The target is the head-tail adaptor protein from Heliorestis, possibly a single domain of it.

Target sequence: MGIGRVKTFIDVIELAPLKSGQGVTDHIVASMGAYREELHALSEEGRTSFQLRQIPGVEVKENMVLVCDTGRYRITEIKQKEDMYLEALVERD

Starting minibinder: QLNIDLKNISLEDFVWKLSYFMVQQLKEAKKLGKEERLKVIKKTFKEMKKYYKEYAKINKKNPEIRKEVKKFIERLEISKRNDINQ

Modelled complex:
């Protein structure tokens, strides 16, 4: 099977401090459809890319977490793709 | 405020619209005192769950949609708990 984008659904998560002050918990900010792609290009080998549709009022940022059927990923870089889409480069969390 | 034609919307668009609704409602709820904020949060997630259940009924013959909707309903309970506890 060739390399390609896989259509999936994700939860976008922001880590939030626990009220106890010890540790963090997952706060689901939004859920949406996304495209996931494993990167095999030279400088990005072993990294994963998500393309997702932006939701007005949600700022997707570095260190947020994306959860889908293949696992949990921490965002390391945001690239604006188009007016309504962004690309998030991630690593396994 | 939430007006979706459930018979003519794709799963992808449906999920996006419900997330947009959730985001707008939770943003407005932050402007309220604690008691009213909790009421809005609970109402918002109750309405979202109702829409997911109805969408699943309309698409009951589509196993892919049923599977994804079940996952979203389970996730809504987690999301609701997190927003109430903030």
């Amino acid at each position: 099977m060739g390399i390609g984008r896989v259509k999936t659904f994700i939860d976008v998560i922001e880590l939030a401090p626990l009220k106890s002050g010890q540790g963090v918990t997952d706060h689901i900010v939004a859920s949406m459809g996304a495209y996931r792609e494993e990167l095999h290009a030279l400088s990005e080998e072993g990294r994963t890319s998500f393309q997702l549709r932006q939701i007005p009022g949600v700022e997707v940022k570095e260190n947020m977490v994306l959860v889908c059927d293949t696992g949990r990923y921490r965002i390391t870089e945001i690239k604006q793709k188009e007016d309504m889409y962004l690309e998030a480069l991630v690593e396994r969390d | 405020q939430l007006n979706i034609d459930l018979k003519n919307i794709s799963l992808e668009d449906f999920v996006w619209k419900l997330s947009y609704f959730m985001v707008q409602q939770l943003k407005e709820a932050k402007k309220l005192g604690k008691e009213e904020r909790l009421k809005v949060i609970k109402k918002t997630f109750k309405e979202m769950k109702k829409y997911y259940k109805e969408y699943a009924k309309i698409n009951k013959k589509n196993p892919e949609i049923r599977k994804e909707v079940k996952k979203f309903i389970e996730r809504l309970e987690i999301s609701k708990r997190n927003d109430i506890n903030q």

All structures and changes in binding described here are computed predictions, not measurements.

Trial 1 is S19→W, in the binder's first helix, where the serine hydrogen-bonds to the backbone of target S31. The mutation severely compromises predicted affinity. The variant has no reliable placement on the target. A serine that reaches the target's backbone probably sits in a tight space, with little room for an indole ring. The starting design remains the parent.

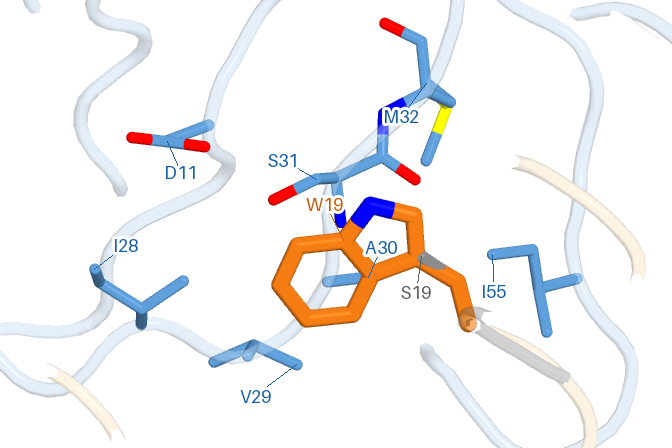
S19→W overlaid on the parent's pose, with the old side chain in gray, the new one in orange, and target residues including A30, S31 and M32 in blue. Throughout, dashed lines are the polar contacts of just the one model drawn; a bond that most other predictions lack is treated as absent in the text.

Trial 2 makes E68→R in the third helix, where the glutamate rests against target F9. What this does, basically, is leave predicted binding about where it was, so it is not kept. Arginine still lies against F9, though a few contacts elsewhere drop out. The ring presumably meets the side chain's hydrocarbon stem, making the charge at its tip unimportant.

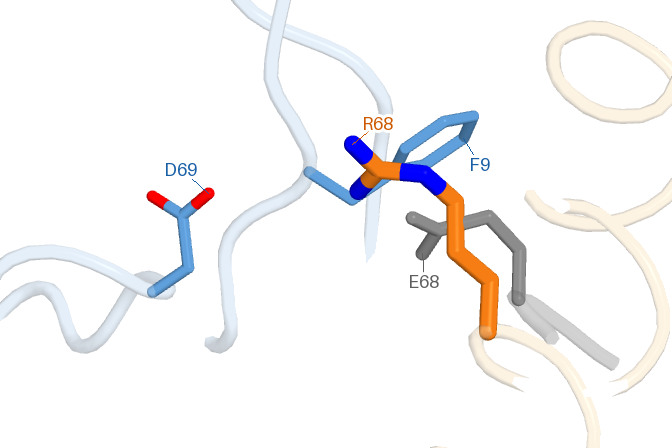
E68→R with target F9 and D69.

Trial 3 is V15→L, at a first-helix valine nestled against target F9, S31 and M32. Introduced into this binder, it is a major setback for modelled binding and is discarded. Leucine keeps F9 and M32 but loses S31. Both side chains are hydrophobic, so the likely problem is shape: the longer leucine may keep the helix from seating closely.

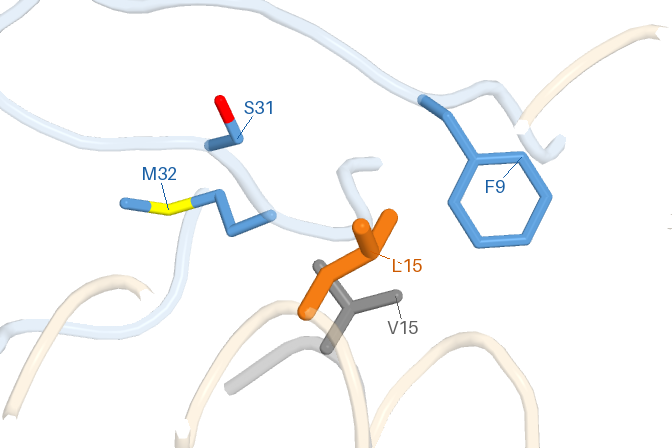
V15→L with target F9, S31 and M32.

Trial 4 combines L11→V, Y20→W and E68→R. Binder L11 and E68 both touch target F9, while Y20, on the first helix, covers target I55 and P56. Together the mutations sharply compromise predicted affinity, and the parent stands. No dependable bound arrangement emerges. Since E68→R is neutral alone, suspicion falls on the other two, but this trial cannot separate them.

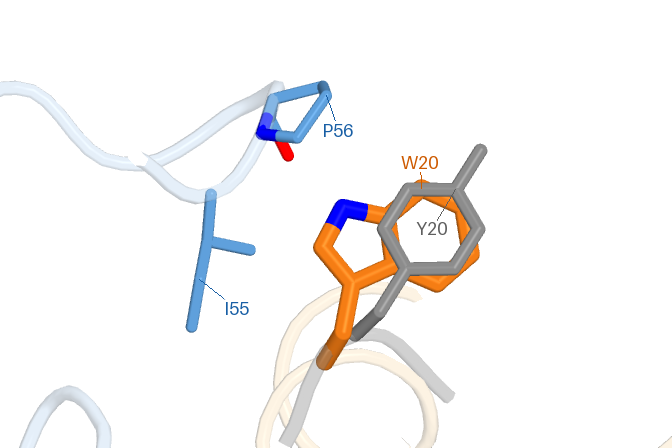
Y20→W overlaid on the parent's pose, with target I55 and P56.

Trial 5 makes S79→Q, where the third-helix serine touches target I28. What the substitution does is boost predicted binding, and this becomes the parent. Glutamine still leans on I28 and adds a hydrogen bond to its backbone, while binder V15 loses touch with target M32. The likely benefit is reach, as the longer side chain can bring an amide to the main chain of this strand.

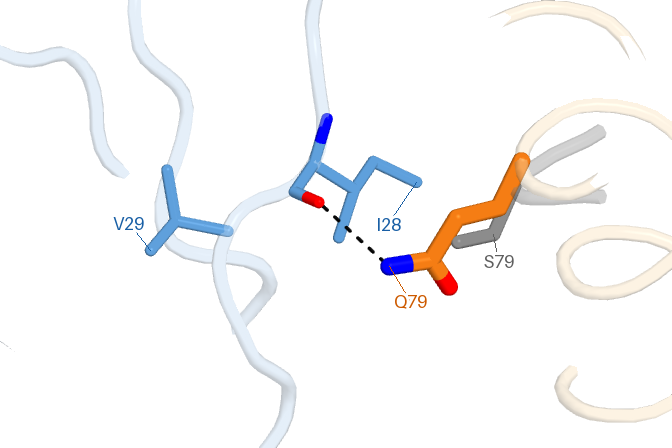
S79→Q with target I28 and V29.

Trial 6 brings in F14→L, K42→R and F72→R. Binder F14 and K42, in the first and second helices, have no steady target partners, while F72 in the third lies against target F9 and S31. In this parent, the set is a neutral change for predicted binding and is not adopted. R72 forms a salt bridge with target D11 and a hydrogen bond with S31, and binder V15 regains target M32. The new polar contacts may roughly repay the lost aromatic packing.

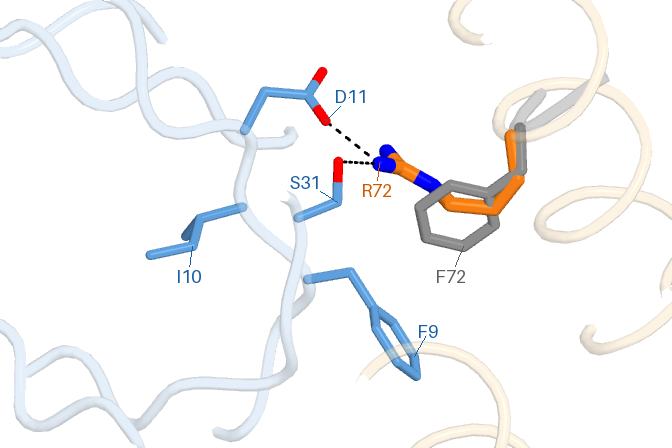
F72→R with target F9, I10, D11 and S31.

Trial 7 pairs M22→R with Y51→F. Binder M22, in the first helix, only grazes target V29 and A30, and Y51, in the second, makes no lasting contact. The pair boosts predicted affinity, and both are carried forward. R22 hydrogen-bonds to the backbone of target I28 and V29, while F51 stays off the interface. Binder V15 picks up target M32 and binder N82 picks up target H27, although binder Q79 and D83 lose their hydrogen bonds. Arginine is a good donor for backbone carbonyls, which plausibly explains the gain, but an effect of F51 on the binder's fold cannot be excluded.

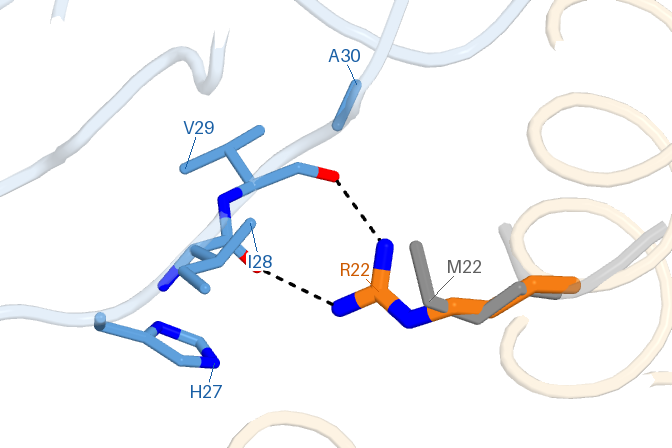
M22→R with target H27, I28, V29 and A30.

Trial 8 is L11→V with F72→T. Both original residues touch target F9, from the first and third helices respectively, and F72 also meets target S31. What the pair does, basically, is greatly reduce computed binding, so it is dropped. V11 still reaches F9, but T72 has no steady partner. Shrinking both side chains probably leaves the ring poorly covered, though their shares of the loss are unresolved.

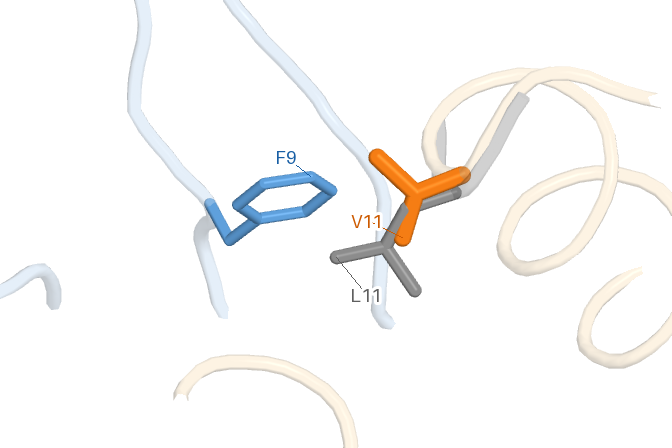
L11→V with target F9.

Trial 9 takes K42→R alone, at the second-helix position that has no regular contact with the target. Introduced here, it is a neutral change for predicted binding, and the parent keeps its lysine. Arginine finds no partner either, although binder D83 recovers its hydrogen bond to target H27. That fits a swap that preserves charge away from the interface.

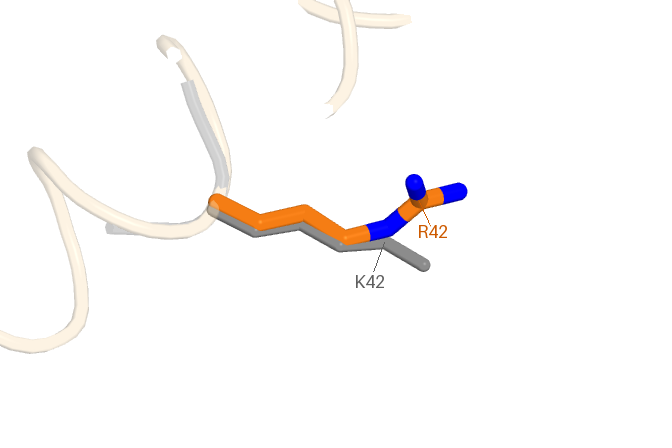
K42→R, with no target residue close enough to draw.

Trial 10 makes Y20→V, replacing the ring that lies over target loop residues I55 and P56. The mutation compromises predicted affinity and is not kept. Valine touches only I55. Binder W16 also loses its contact with target Q54 and its hydrogen bond to the R53 backbone, and binder V15 slips off target M32. Tyrosine apparently spans more of the loop and may help position the neighboring tryptophan.

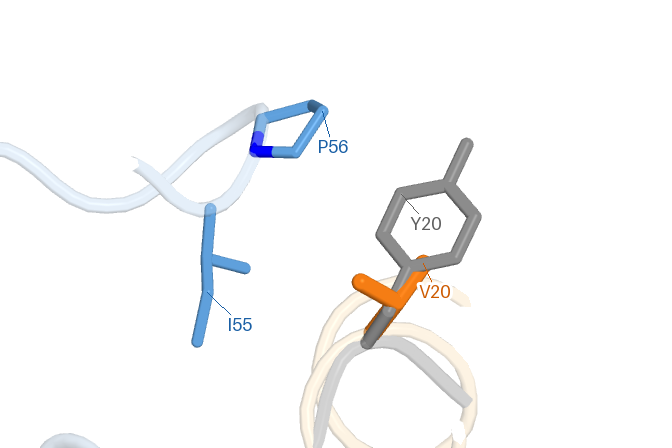
Y20→V with target I55 and P56.

Trial 11 combines E12→D and V15→L in the first helix. E12 lies along target K7 and forms a salt bridge with it, and V15 touches target F9 and M32. What these do is reduce modelled binding, leaving the parent in place. D12 keeps the bridge and adds a hydrogen bond to the backbone of target G33, and L15 keeps both partners. Binder W16, however, loses the same contacts as in trial 10. Given trial 3, leucine is the likelier cause, perhaps by shifting the helix.

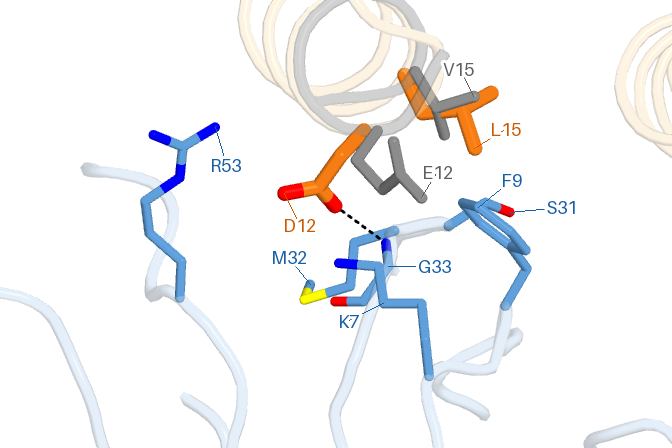
E12→D and V15→L with target residues including K7, F9, M32 and G33.

Trial 12 applies F14→L, K42→R and F72→R to a parent that now carries R22 and F51. Of the three old residues, only F72 steadily touches the target, at F9 and S31. Introduced into this binder, the set is an improvement for predicted binding, and all three are carried forward. R72 forms a salt bridge with target D11. Around target I28, binder R75 gains a packing contact and binder Q79 and N82 gain hydrogen bonds to the backbone, while R22 gives up its own. A better seating of the third helix may explain the gain, though no single substitution can claim it. The contrast with trial 6 suggests that the value of a change depends on the rest of the binder.

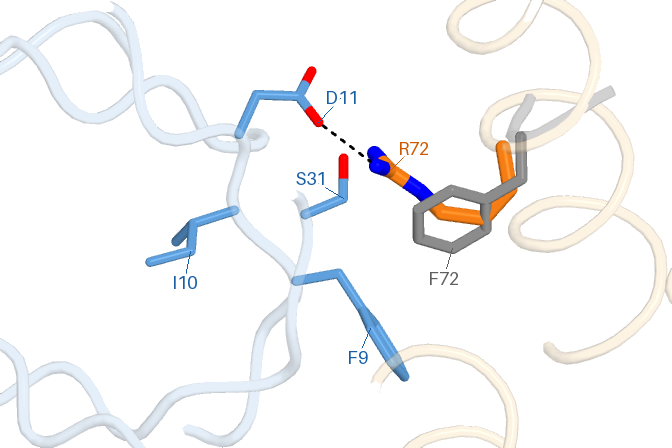
F72→R shown beside target F9, I10, D11 and S31.

Trial 13 makes L11→I, V23→R and R75→H. In the first helix, L11 touches target F9 and V23 touches target G57. In the third, R75 rests on target D11 and I28 and pairs its charge with D11. The mutations badly compromise predicted affinity and are discarded. With no trustworthy pose, there are no contacts to explain why. Altered shape at F9, crowding near G57 and a shorter, mostly uncharged histidine facing D11 are all candidates.

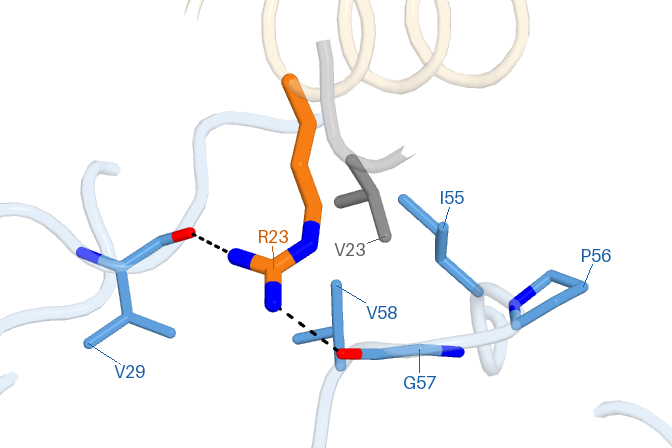
V23→R overlaid on the parent's pose, with target V29, I55, P56, G57 and V58.

Trial 14 combines L11→A, E12→D and V15→T. All three original residues touch target F9, with E12 also bridging to target K7 and V15 also meeting target S31 and M32. What the trio does, basically, is cut predicted binding steeply, so the parent stays. A11 loses the target, D12 retains only the salt bridge, and T15 retains only F9. Among other shifts, binder E68 leaves F9, and binder R72 trades its bridge to target D11 for contact with the ring. Thinner hydrophobic cover around F9 is a reasonable explanation.

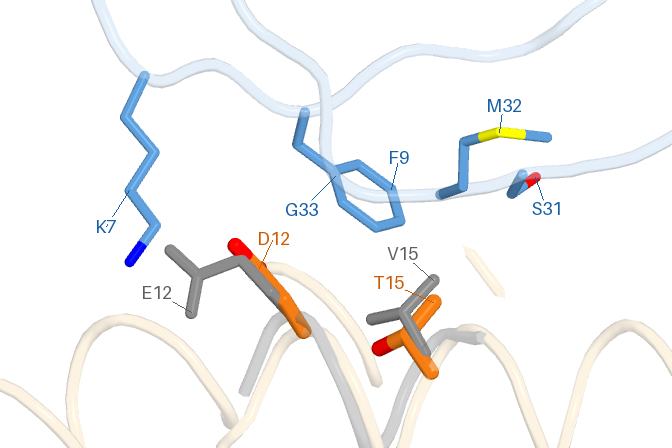
V15→T and E12→D with target K7, F9, S31, M32 and G33.

Trial 15 is E68→K, at the third-helix glutamate beside target F9. The mutation spares predicted affinity without improving it, and is not adopted. Lysine touches F9 too, while binder E12 loses its packing against target K7. As with arginine in trial 2, a long side chain of either charge seems to serve.

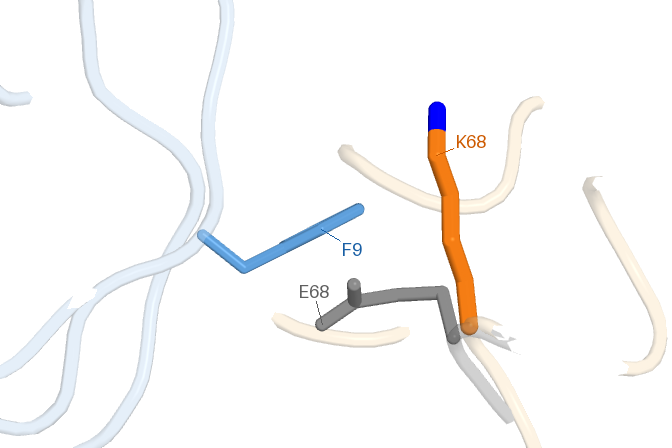
E68→K with target F9.

Trial 16 pairs D13→R with K71→Q. Binder D13, in the first helix, forms a salt bridge with target R53, and K71, in the third, merely brushes target C68 and D69. What the pair does is reduce expected binding drastically, and neither is kept. R13 puts a positive charge next to R53, and Q71 has no steady contact. Binder V23 and R75 also lose packing contacts. Turning attraction into repulsion is the probable cause, although D13→R is not tested alone.

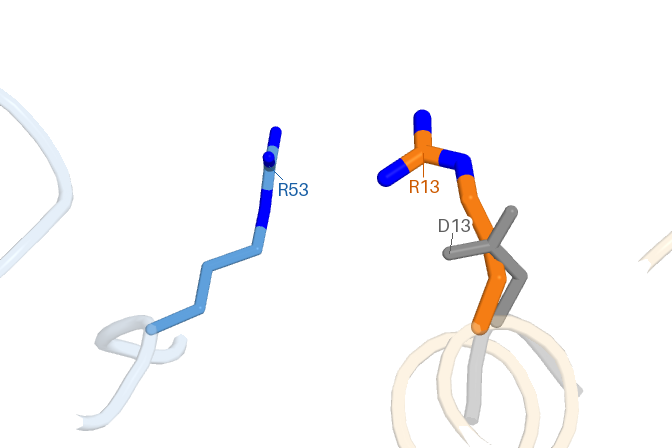
D13→R with target R53.

Trial 17 makes L11→V by itself, at the first-helix leucine resting on target F9. Introduced into this binder, it is a large setback for predicted binding and is dropped. Valine still touches F9, but binder V15 loses target S31 and binder R75 and I78 lose target I28. New hydrogen bonds from binder R22 and Q79 evidently do not compensate. The binder may have to tilt to bring the shorter side chain to the ring. This substitution could also account for much of the loss in trials 4 and 8.

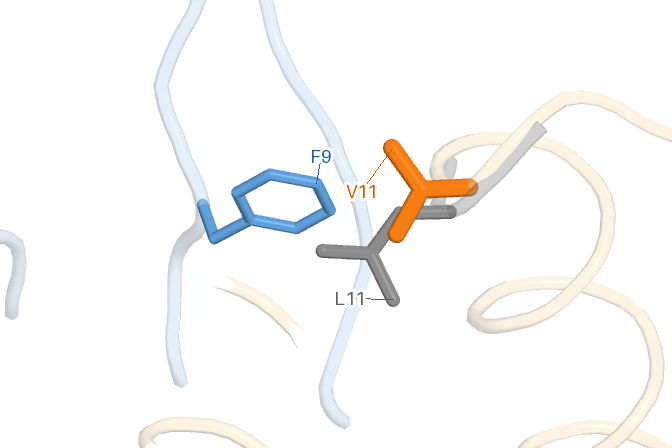
L11→V shown beside target F9.

The best design is the one from trial 12, carrying F14→L, M22→R, K42→R, Y51→F, F72→R and S79→Q. It has a confidently modelled interface and is predicted to bind far better than the starting design.

Final sequence: QLNIDLKNISLEDLVWKLSYFRVQQLKEAKKLGKEERLKVIRKTFKEMKKFYKEYAKINKKNPEIRKEVKKRIERLEIQKRNDINQ

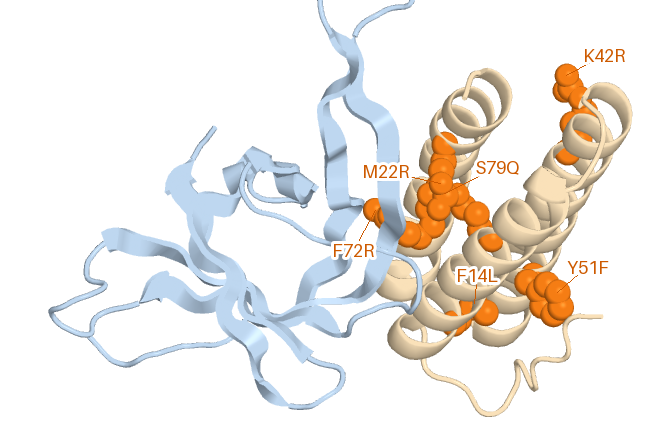
The whole final complex, with the target in pale blue, the binder in pale orange, and side chains that differ from the start as orange spheres.

Against this target, the predictions favor a binder whose first and third helices carry the interface, with closely fitted hydrophobic residues around target F9. That means leucine at binder position 11 and valine at 15, where even the conservative L11→V and V15→L are costly. Position 19 appears to need a small hydrogen-bonding residue such as serine, while the binder's aromatic W16 and Y20 cover the target loop at I55 and P56.

Around that core, the predictions favor complementary charges: binder E12 and D13 facing target K7 and R53, and binder R72 and R75 facing target D11. They also favor long hydrogen-bond donors, such as binder R22 and Q79, that reach the target backbone at I28 and V29. Of the retained substitutions, only S79→Q shows a benefit in isolation. Binder position 68 tolerates either charge, and 42 accepts lysine or arginine. The things to avoid are bulk at 19, shorter side chains at 11 or 20, a longer one at 15, and probably any positive charge at 13.